# Designing an antibody against a bacteriophage T5 Orf172 domain protein

The target is a bacterial protein containing a bacteriophage T5 Orf172 DNA-binding domain.

Target sequence: MESGIYIVTLNNEASTSVNAHDPRIADRCIRVNRANCKIGKAKDLEARKKNYFTTFGEANVNFRILARLANIEVAETAIKAKLIHFRIRGTTGRPNEWLENIQAEEVIGVVLQTLKDLERMGRITIQSWGINTTNF

The binder is an antibody Fv with a heavy chain (HC) and a light chain (LC).

Starting design: VH: EVQLQESGPGLAKPSQTLSLTCSVTGSSVTLNKINWIRKFPGNKLEYMGYIFGTLVKEYNPSLKSQISITRDTSKNHYYLQLNSVTTEDTATYYCARANFFYDYFDVWGTGTTVTVSS VL: DIVLTQSPASLPVSLGQRATISCRASKSVQSQGKNYIHWYQQKPGQPPKPLIYLASNLFSGVPARFSGSGSGTDFTLNIHPVEEEDAATYYCQHSLQVPKTFGGGTKLEIK

Modelled complex:
């Protein structure tokens, strides 16, 4: 069981409800497609990935682990603060964890720099980087 | 092979805005952390700031009111703008790529010298 | 700001001897067991060239006669044996916090 921070991107062009698997609420939830992405935390990254497969279909989901670390709450809080302006707002006006109007690559850059800064300050310890940062 | 090359006006007058370009070639990476460093007469180095992607930026607090660093992704060009220059901004300006993990500068441009005088 | 004080400012040395350059930080540059100090070589008319990262790790392609040591606030660059091509100005730099800063430089001269 590995905990960490991940990004999800989608392949579907047609928008899909973030709760497409639950017909009771699916029509009232925001809709997302390949123009969107989500940053999340999980105590069990493999289990979390499977939840996205259930909602969107495995062929539509790109689940990428960005970093493995124990202090995922500290990490996610800092990341969310940096990305607040890109969070989709539904009819309630409350920010959703799904993002719009930003490329996934730029989001990855924000996340990686935030995590590095937190580690340098001693607030988290990165156990491993989930992506090849020599490409950054 | 990653290469960085600065370009700029060579000469500027006090109170003008200084604009410099860093061209990055030979890099297949999507995001480079590009930093600006200047070397004064007398050989002192000053770190100015960085951009990573288009959104992640950080400036030396001593320059915060004057400096802007931006990126044009279509040309893989990075820009430094320094407002309201004085003769004290006379320097050789470098762009440099930082190692992501530890922020040492692994690739430097050749530098462009700017003289600010009346 | 973390101030990096290099000594000596000028270092004449004979070929084949040892050159020792000091960098002292006004505040520790260590976090989680890593010392965020780096060394550069700059020859006239050239940009700085990286030599050492994280106090003691040799950058790729740098000759083994270069070495770095130290921890916390006190760091040393050693060159042994000194060769003619080592005539240059050497800078330390920290990357622990904002802003990153450089030492004032040490000019190594072959006498």
């Amino acid at each position: 069981m590995e905990s960490g921070i991940y990004i999800v991107t989608l392949n579907n062009e047609a928008s899909t409800s973030v709760n497409a698997h639950d017909p009771r609420i699916a029509d009232r939830c925001i809709r997302v497609n390949r123009a969107n992405c989500k940053i999340g935390k999980a105590k069990d990254l493999e289990a979390r990935k499977k939840n996205y497969f259930t909602t969107f279909g495995e062929a539509n989901v790109n689940f990428r682990i960005l970093a493995r670390l124990a202090n995922i709450e500290v990490a996610e809080t800092a990341i969310k603060a940096k990305l607040i302006h890109f969070r989709i707002r539904g009819t309630t006006g409350r920010p959703n964890e799904w993002l719009e109007n930003i490329q996934a690559e730029e989001v990855i850059g924000v996340v990686l720099q935030t995590l590095k800064d937190l580690e340098r300050m001693g607030r988290i310890t990165i156990q491993s980087w989930g992506i090849n940062t020599t490409n950054f | 092979e990653v290469q960085l090359q600065e370009s700029g006006p060579g000469l500027a007058k006090p109170s003008q805005t200084l604009s410099l370009t860093c061209s990055v070639t030979g890099s297949s990476v999507t995001l480079n952390k590009i930093n600006w460093i200047r070397k004064f007469p007398g050989n002192k180095l000053e770190y100015m700031g960085y951009i990573f992607g288009t959104l992640v930026k950080e400036y030396n607090p001593s320059l915060k009111s004057q400096i802007s660093i931006t990126r044009d992704t279509s040309k893989n060009h990075y820009y430094l703008q320094l407002n309201s220059v004085t003769t004290e901004d006379t320097a050789t300006y470098y762009c440099a790529r930082a190692n992501f993990f530890y922020d040492y500068f692994d690739v430097w441009g050749t530098g462009t010298t700017v003289t600010v005088s009346s | 700001d973390i101030v990096l004080t290099q000594s000596p400012a000028s270092l004449p040395v004979s070929l084949g001897q040892r050159a020792t350059i000091s960098c002292r930080a006004s505040k520790s540059v260590q976090s989680q067991g890593k010392n965020y100090i780096h060394w550069y070589q700059q020859k006239p008319g050239q940009p700085p060239k990286p030599l050492i990262y994280l106090a003691s790790n040799l950058f790729s392609g740098v000759p083994a006669r270069f070495s770095g040591s130290g921890s916390g606030t006190d760091f040393t660059l050693n060159i042994h044996p000194v060769e003619e091509e080592d005539a240059a100005t050497y800078y330390c730099q920290h990357s622990l916090q904002v802003p990153k800063t450089f030492g004032g430089g040490t000019k190594l001269e072959i006498k």

The site centres on a target helix running from about Glu105 to Arg120, flanked by Phe86, the strand residue Trp129 and the tail ending at Phe136. Binder residues are marked HC or LC; all others belong to the target. Numbering is sequential along each chain and follows no antibody convention.

Every structure and binding outcome here comes from computation, not experiment. Each design is built on and compared with the reference, the best design so far.

## Design 1: HC Lys33 to His

The HC Lys33 to His variant is predicted to bind better. In CDR-H1, the lysine hydrogen-bonds to Gln113 but lies near the like-charged Lys116. Histidine keeps the bond and, being mostly neutral, probably relieves the repulsion. HC Tyr50 also settles against Gln113, and a backbone hydrogen bond to Arg120 appears at HC Phe101 as one disappears at LC Leu96. This design becomes the reference.

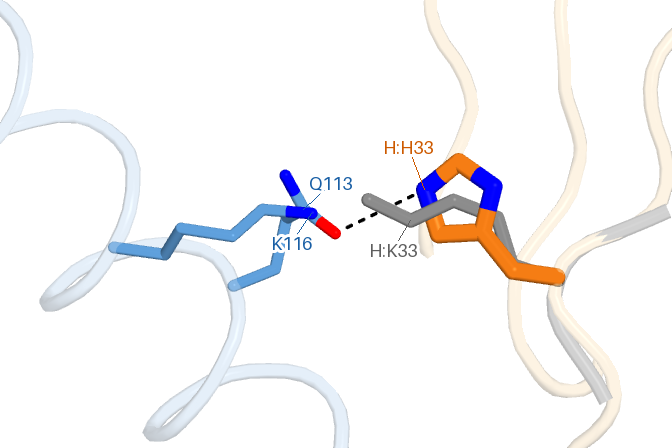
HC Lys33 to His beside Gln113 and Lys116, with the old side chain gray, the new one orange and target residues blue. Dashes in these pictures mark polar contacts in a single prediction; only those that persist from model to model count as bonds in the text.

## Design 2: HC Val29 to Thr

Changing HC Val29 to Thr leaves predicted engagement comparable to the reference. Valine in CDR-H1 rests against Asn135 and Phe136, whereas the similarly shaped but more polar threonine keeps only Asn135. That contact with Phe136 appears dispensable. The reference stands.

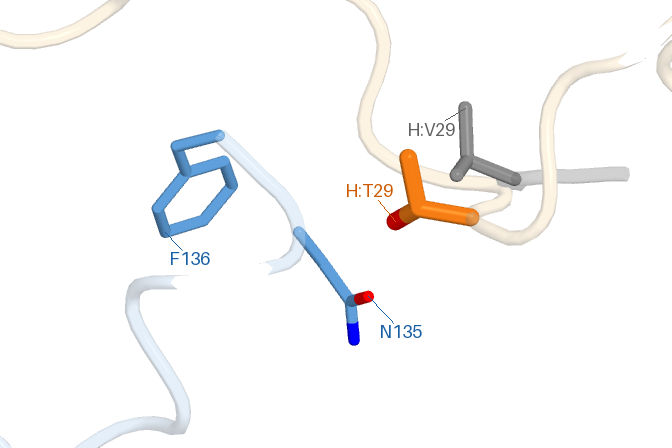
HC Val29 to Thr, with Asn135 and Phe136.

## Design 3: HC Val29 to Phe and HC Phe101 to Ala

No effect on affinity is expected from HC Val29 to Phe together with HC Phe101 to Ala. HC Phe29 touches Asn135 but not Phe136, which now meets HC Arg97. In CDR-H3, alanine gives up the ring's packing on Trp129 and Thr133 but retains the backbone bond to Arg120. The ring seems unnecessary, although the mutations could offset each other. Neither is kept.

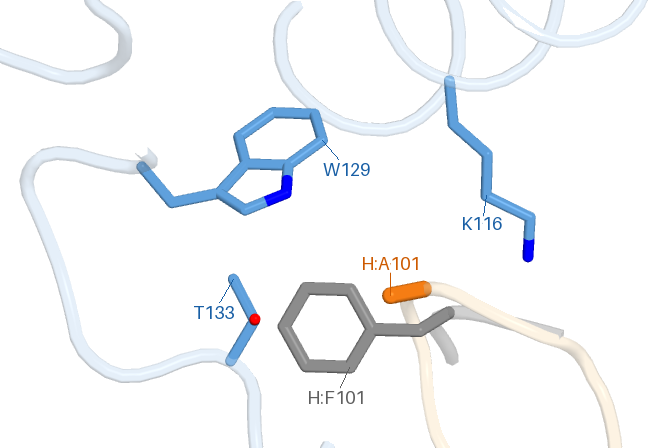
HC Phe101 to Ala, with Lys116, Trp129 and Thr133.

## Design 4: HC Asn32 to Ile

HC Asn32 to Ile helps predicted binding. The asparagine has no stable target contact, and isoleucine only grazes Asn135, so direct contact explains little. However, neighbouring HC Leu31 now packs against Ile108 and Gly109, while HC Val29 leaves Phe136. A hydrophobic residue here may seat CDR-H1 better against the helix. This design is the new reference.

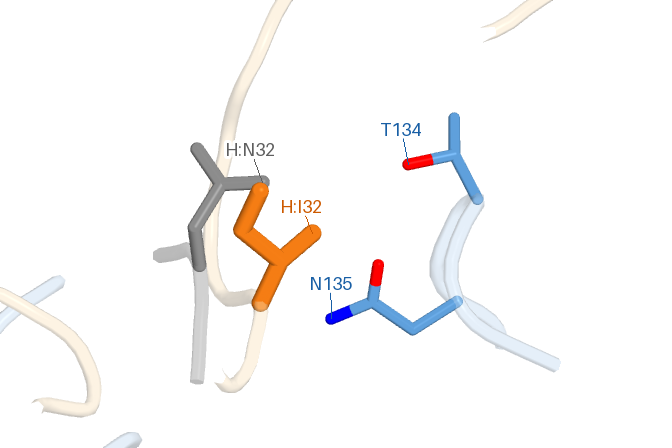
HC Asn32 to Ile, with Thr134 and Asn135.

## Design 5: HC Thr30 to Tyr and HC Phe101 to Lys

The variant combining HC Thr30 to Tyr and HC Phe101 to Lys ranks above the reference for predicted binding. Threonine only brushes Glu105; the longer tyrosine lies against Glu105 and Glu106 and hydrogen-bonds to Gln103 and Glu106. HC Lys101 keeps the backbone bond to Arg120 and the packing on Trp129, but loses the phenylalanine's contact with Phe136.

Phe136 instead meets HC Val29 and HC Ile32 and forms a backbone-to-backbone hydrogen bond with HC His33. Tyrosine's added contacts offer a plausible explanation, but neither mutation is tested alone. Both enter the reference.

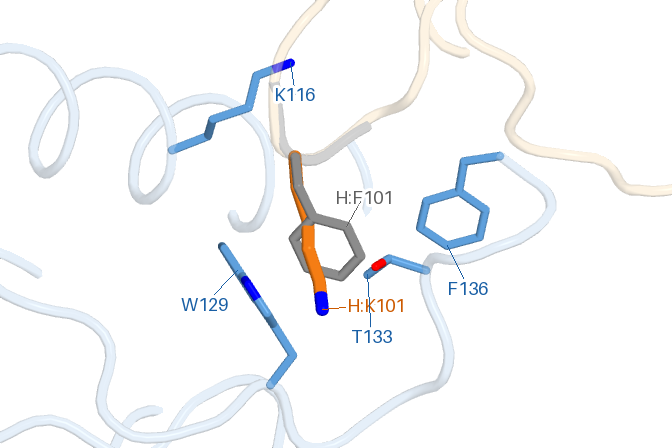
HC Phe101 to Lys, with Lys116, Trp129, Thr133 and Phe136.

## Design 6: HC Leu31 to Met

The HC Leu31 to Met variant probably binds worse, according to the prediction. Leucine fits against Ile108, Gly109 and Phe136. Methionine keeps Phe136 but trades the other contacts for Glu105, and HC Ile32 and HC His33 lose their hold on Phe136. Both side chains are hydrophobic, so leucine's branched shape likely matters. The mutation is dropped.

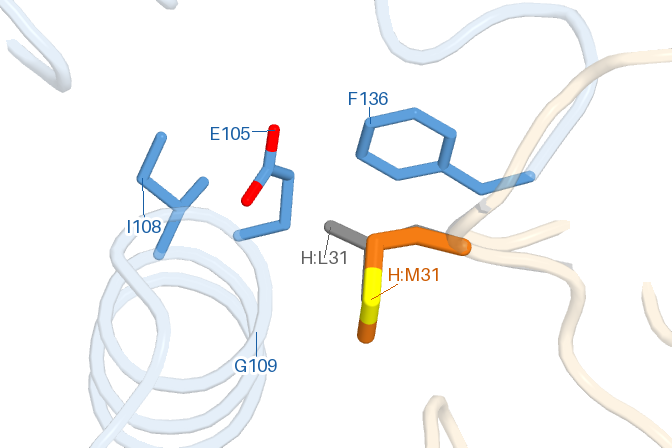
HC Leu31 to Met, with Glu105, Ile108, Gly109 and Phe136.

## Design 7: HC Ile32 to Trp and HC Asp103 to Glu

With HC Ile32 to Trp and HC Asp103 to Glu, predicted engagement falls below the reference. The bulky tryptophan loses isoleucine's packing on Phe136, and HC His33 loses its bonds to Gln113 and Phe136. In CDR-H3, aspartate forms salt bridges with Lys116 and Arg120, whereas the longer glutamate pairs only with Lys116. Either mutation could be responsible, and neither is kept.

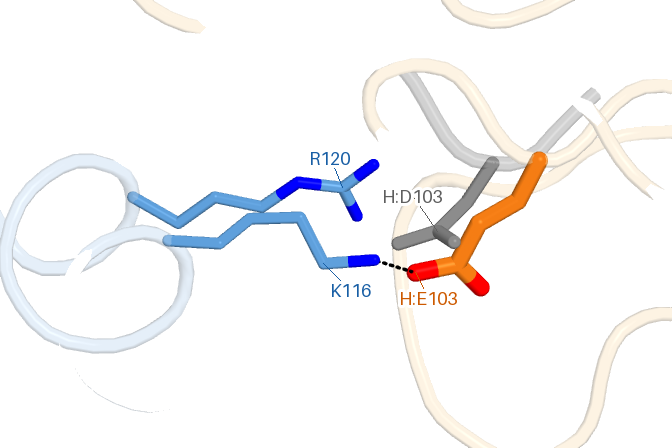
HC Asp103 to Glu, with Lys116 and Arg120.

## Design 8: HC Ile32 to Leu

HC Ile32 to Leu has no expected effect on affinity. Leucine packs on Phe136 as isoleucine does, though HC Val29 loses that contact. The position seems to accept either medium-sized aliphatic side chain. The reference retains isoleucine.

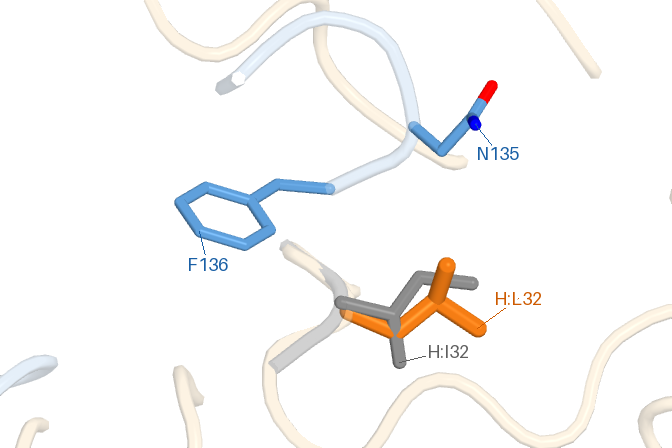
HC Ile32 to Leu, with Asn135 and Phe136.

## Design 9: HC Phe100 to Gln

HC Phe100 to Gln hurts predicted binding. This CDR-H3 ring nestles among Leu112, Gln113, Lys116, Trp129, Thr133 and Phe136. Glutamine preserves the backbone bond to Lys116 but packs only on Asn135 and Phe136, and several other HC contacts with Phe136 disappear. A polar, flexible side chain is probably a poor filler for this largely hydrophobic pocket. Phenylalanine stays.

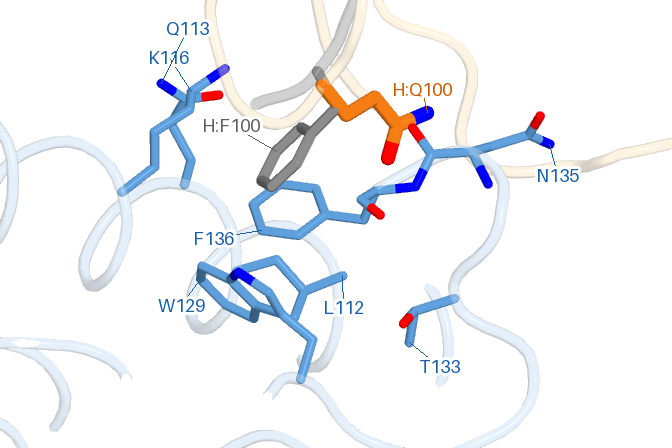
HC Phe100 to Gln, with Leu112, Gln113, Lys116, Trp129, Thr133, Asn135 and Phe136.

## Design 10: HC Thr54 to Ser

The HC Thr54 to Ser variant ranks level with the reference for predicted binding. Both residues hydrogen-bond to Glu106 from CDR-H2, through backbone and side chain. Serine lacks threonine's methyl group and loses its packing on Glu106, which suggests that the bonds matter more. The reference is unchanged.

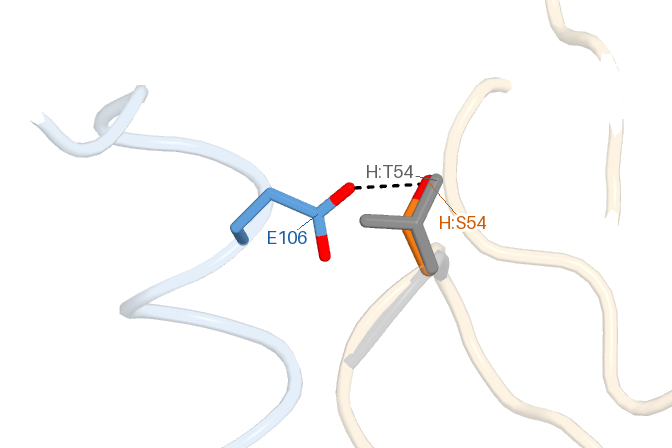
HC Thr54 to Ser, with Glu106.

## Design 11: HC Phe52 to Ser

The HC Phe52 to Ser variant is predicted to bind worse. The CDR-H2 ring covers Gly109 and touches Phe136, while serine makes no lasting contact. HC Tyr50 and HC Phe100 also lose their packing on Gln113. Glycine leaves an open patch on a helix, and serine is probably too small to cover it. The mutation is discarded.

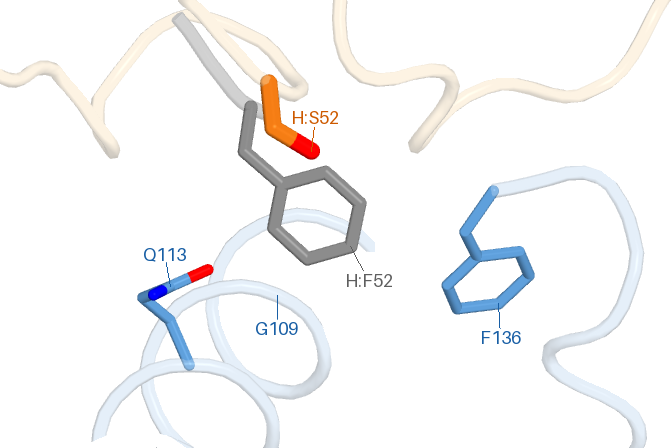
HC Phe52 to Ser, with Gly109, Gln113 and Phe136.

## Design 12: HC Val56 to Met and LC Ser31 to Asn

Predicted engagement remains comparable to the reference after HC Val56 to Met and LC Ser31 to Asn. Methionine keeps valine's contacts with Val110 and Gln113 and also reaches Lys82, while HC Leu55 trades Ile102 for Val110. In CDR-L1, asparagine bonds to the backbone of Glu119 in place of Arg120. These exchanges appear to balance, and neither mutation is carried forward.

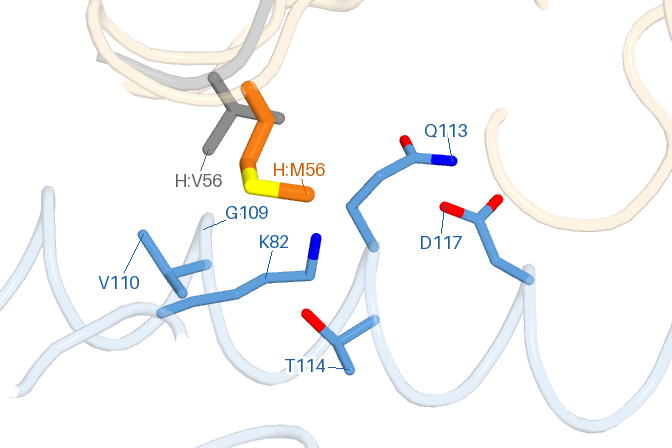
HC Val56 to Met, with Lys82, Gly109, Val110, Gln113, Thr114 and Asp117.

## Design 13: LC Leu96 to Ser

No change in affinity is expected from LC Leu96 to Ser. Both side chains only skim Arg120, so this CDR-L3 position probably has little packing to lose. The reference stands.

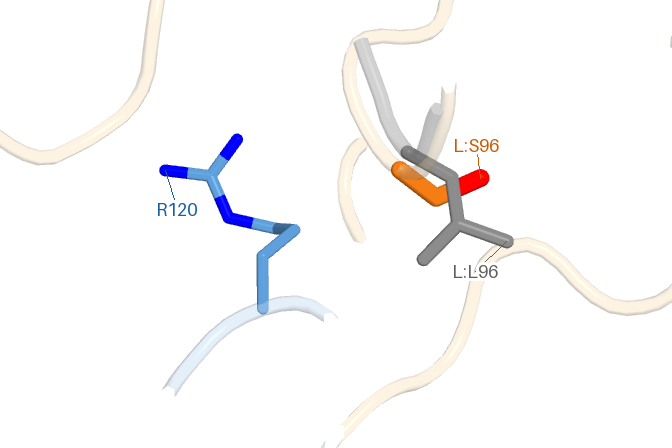
LC Leu96 to Ser, with Arg120.

## Design 14: LC Leu96 to Gln

LC Leu96 to Gln neither helps nor hurts predicted binding. Where leucine makes only glancing contact, glutamine lies against Arg120 and hydrogen-bonds to its backbone. The bond may merely repay the cost of shedding water: an added contact need not be a gain. Leucine stays.

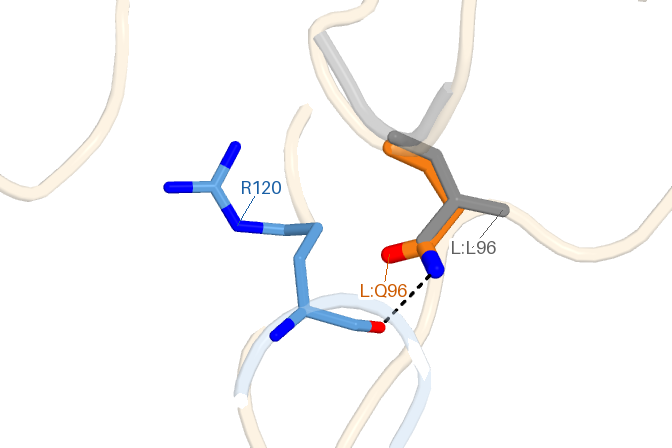
LC Leu96 to Gln, with Arg120.

## Design 15: HC Phe52 to Trp and HC Thr54 to Arg

The variant with HC Phe52 to Trp and HC Thr54 to Arg ranks below the reference for predicted binding. Tryptophan keeps Phe136 but leaves Gly109 for Leu112, Gln113 and Lys116. Arginine, despite its complementary charge, retains only the backbone bond to Glu106. HC His33 loses its bonds to Gln113 and Phe136, and HC Ile32 its packing. The larger residues may displace CDR-H1, though their effects cannot be separated. Neither is kept.

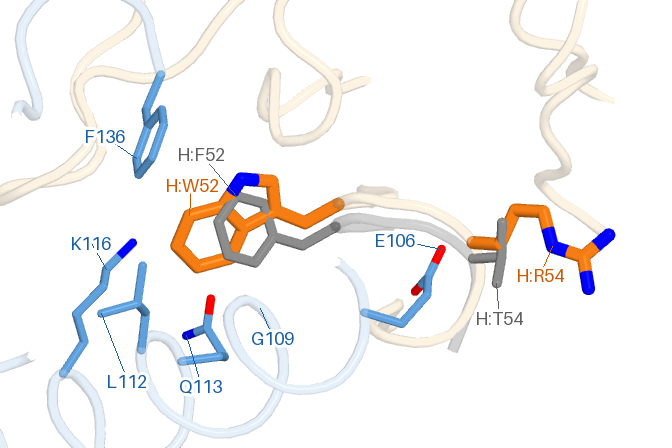
HC Phe52 to Trp and HC Thr54 to Arg, with Glu106, Gly109, Leu112, Gln113, Lys116 and Phe136.

## Design 16: HC Leu55 to Asn and LC Tyr36 to Asp

The variant carrying HC Leu55 to Asn and LC Tyr36 to Asp is predicted to bind far worse. In CDR-H2, leucine packs on the hydrophobic Phe86 and Ile102 as well as Glu106; asparagine contacts only Glu106. In CDR-L1, tyrosine rests against Arg120, while the short aspartate makes no stable contact despite its opposite charge. The backbone bonds from HC Thr54 to Glu106 and HC His33 to Phe136 also vanish. Losing packing at both ends of the helix may explain the large drop, but each mutation's share is unknown. Both are discarded.

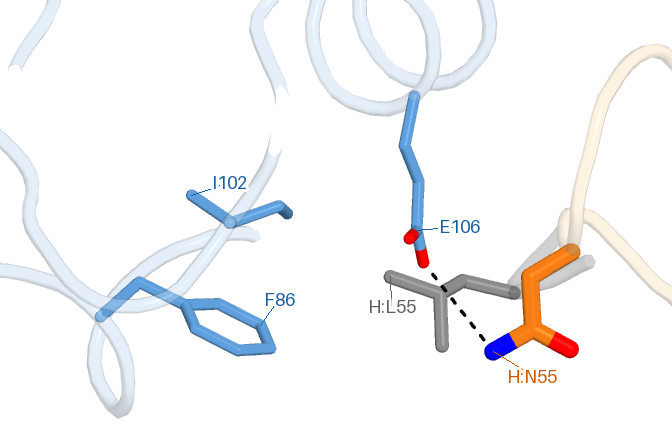
HC Leu55 to Asn, with Phe86, Ile102 and Glu106.

## The best design

Design 5 is the best overall, with a confidently modelled interface and far better predicted binding than the start. It carries HC Thr30 to Tyr, HC Asn32 to Ile, HC Lys33 to His and HC Phe101 to Lys.

Final design: VH: EVQLQESGPGLAKPSQTLSLTCSVTGSSVYLIHINWIRKFPGNKLEYMGYIFGTLVKEYNPSLKSQISITRDTSKNHYYLQLNSVTTEDTATYYCARANFKYDYFDVWGTGTTVTVSS VL: DIVLTQSPASLPVSLGQRATISCRASKSVQSQGKNYIHWYQQKPGQPPKPLIYLASNLFSGVPARFSGSGSGTDFTLNIHPVEEEDAATYYCQHSLQVPKTFGGGTKLEIK

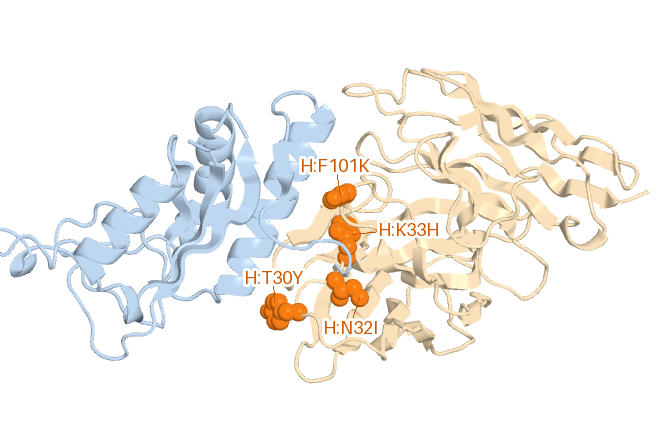
The final complex, with the target pale blue, the binder pale orange and side chains that differ from the start as orange spheres.

## What this target wants from a binder

The predictions favor a shape-matched hydrophobic core: HC Leu31 against Ile108 and Gly109, HC Phe52 over Gly109, and HC Phe100 beside Leu112 and Trp129. All of these touch Phe136, as does HC position 32, where isoleucine or leucine serves. At HC position 33, histidine is favored over lysine, reaching Gln113 without a full positive charge near Lys116.

Around this core, the predictions support a small hydroxyl residue at HC position 54 for Glu106. Evidence from paired mutations also favors keeping HC Tyr30 near Gln103 and Glu106, HC Leu55 on Phe86 and Ile102, HC Asp103 between Lys116 and Arg120, and LC Tyr36 against Arg120. HC positions 29 and 101 and LC position 96 appear more tolerant.

The predictions disfavor replacing core rings with polar side chains or HC Leu31 with methionine. With less certainty, they also warn against crowding HC positions 32 and 52 with tryptophan, and against giving up a well-fitted residue simply to place an opposite charge near the target.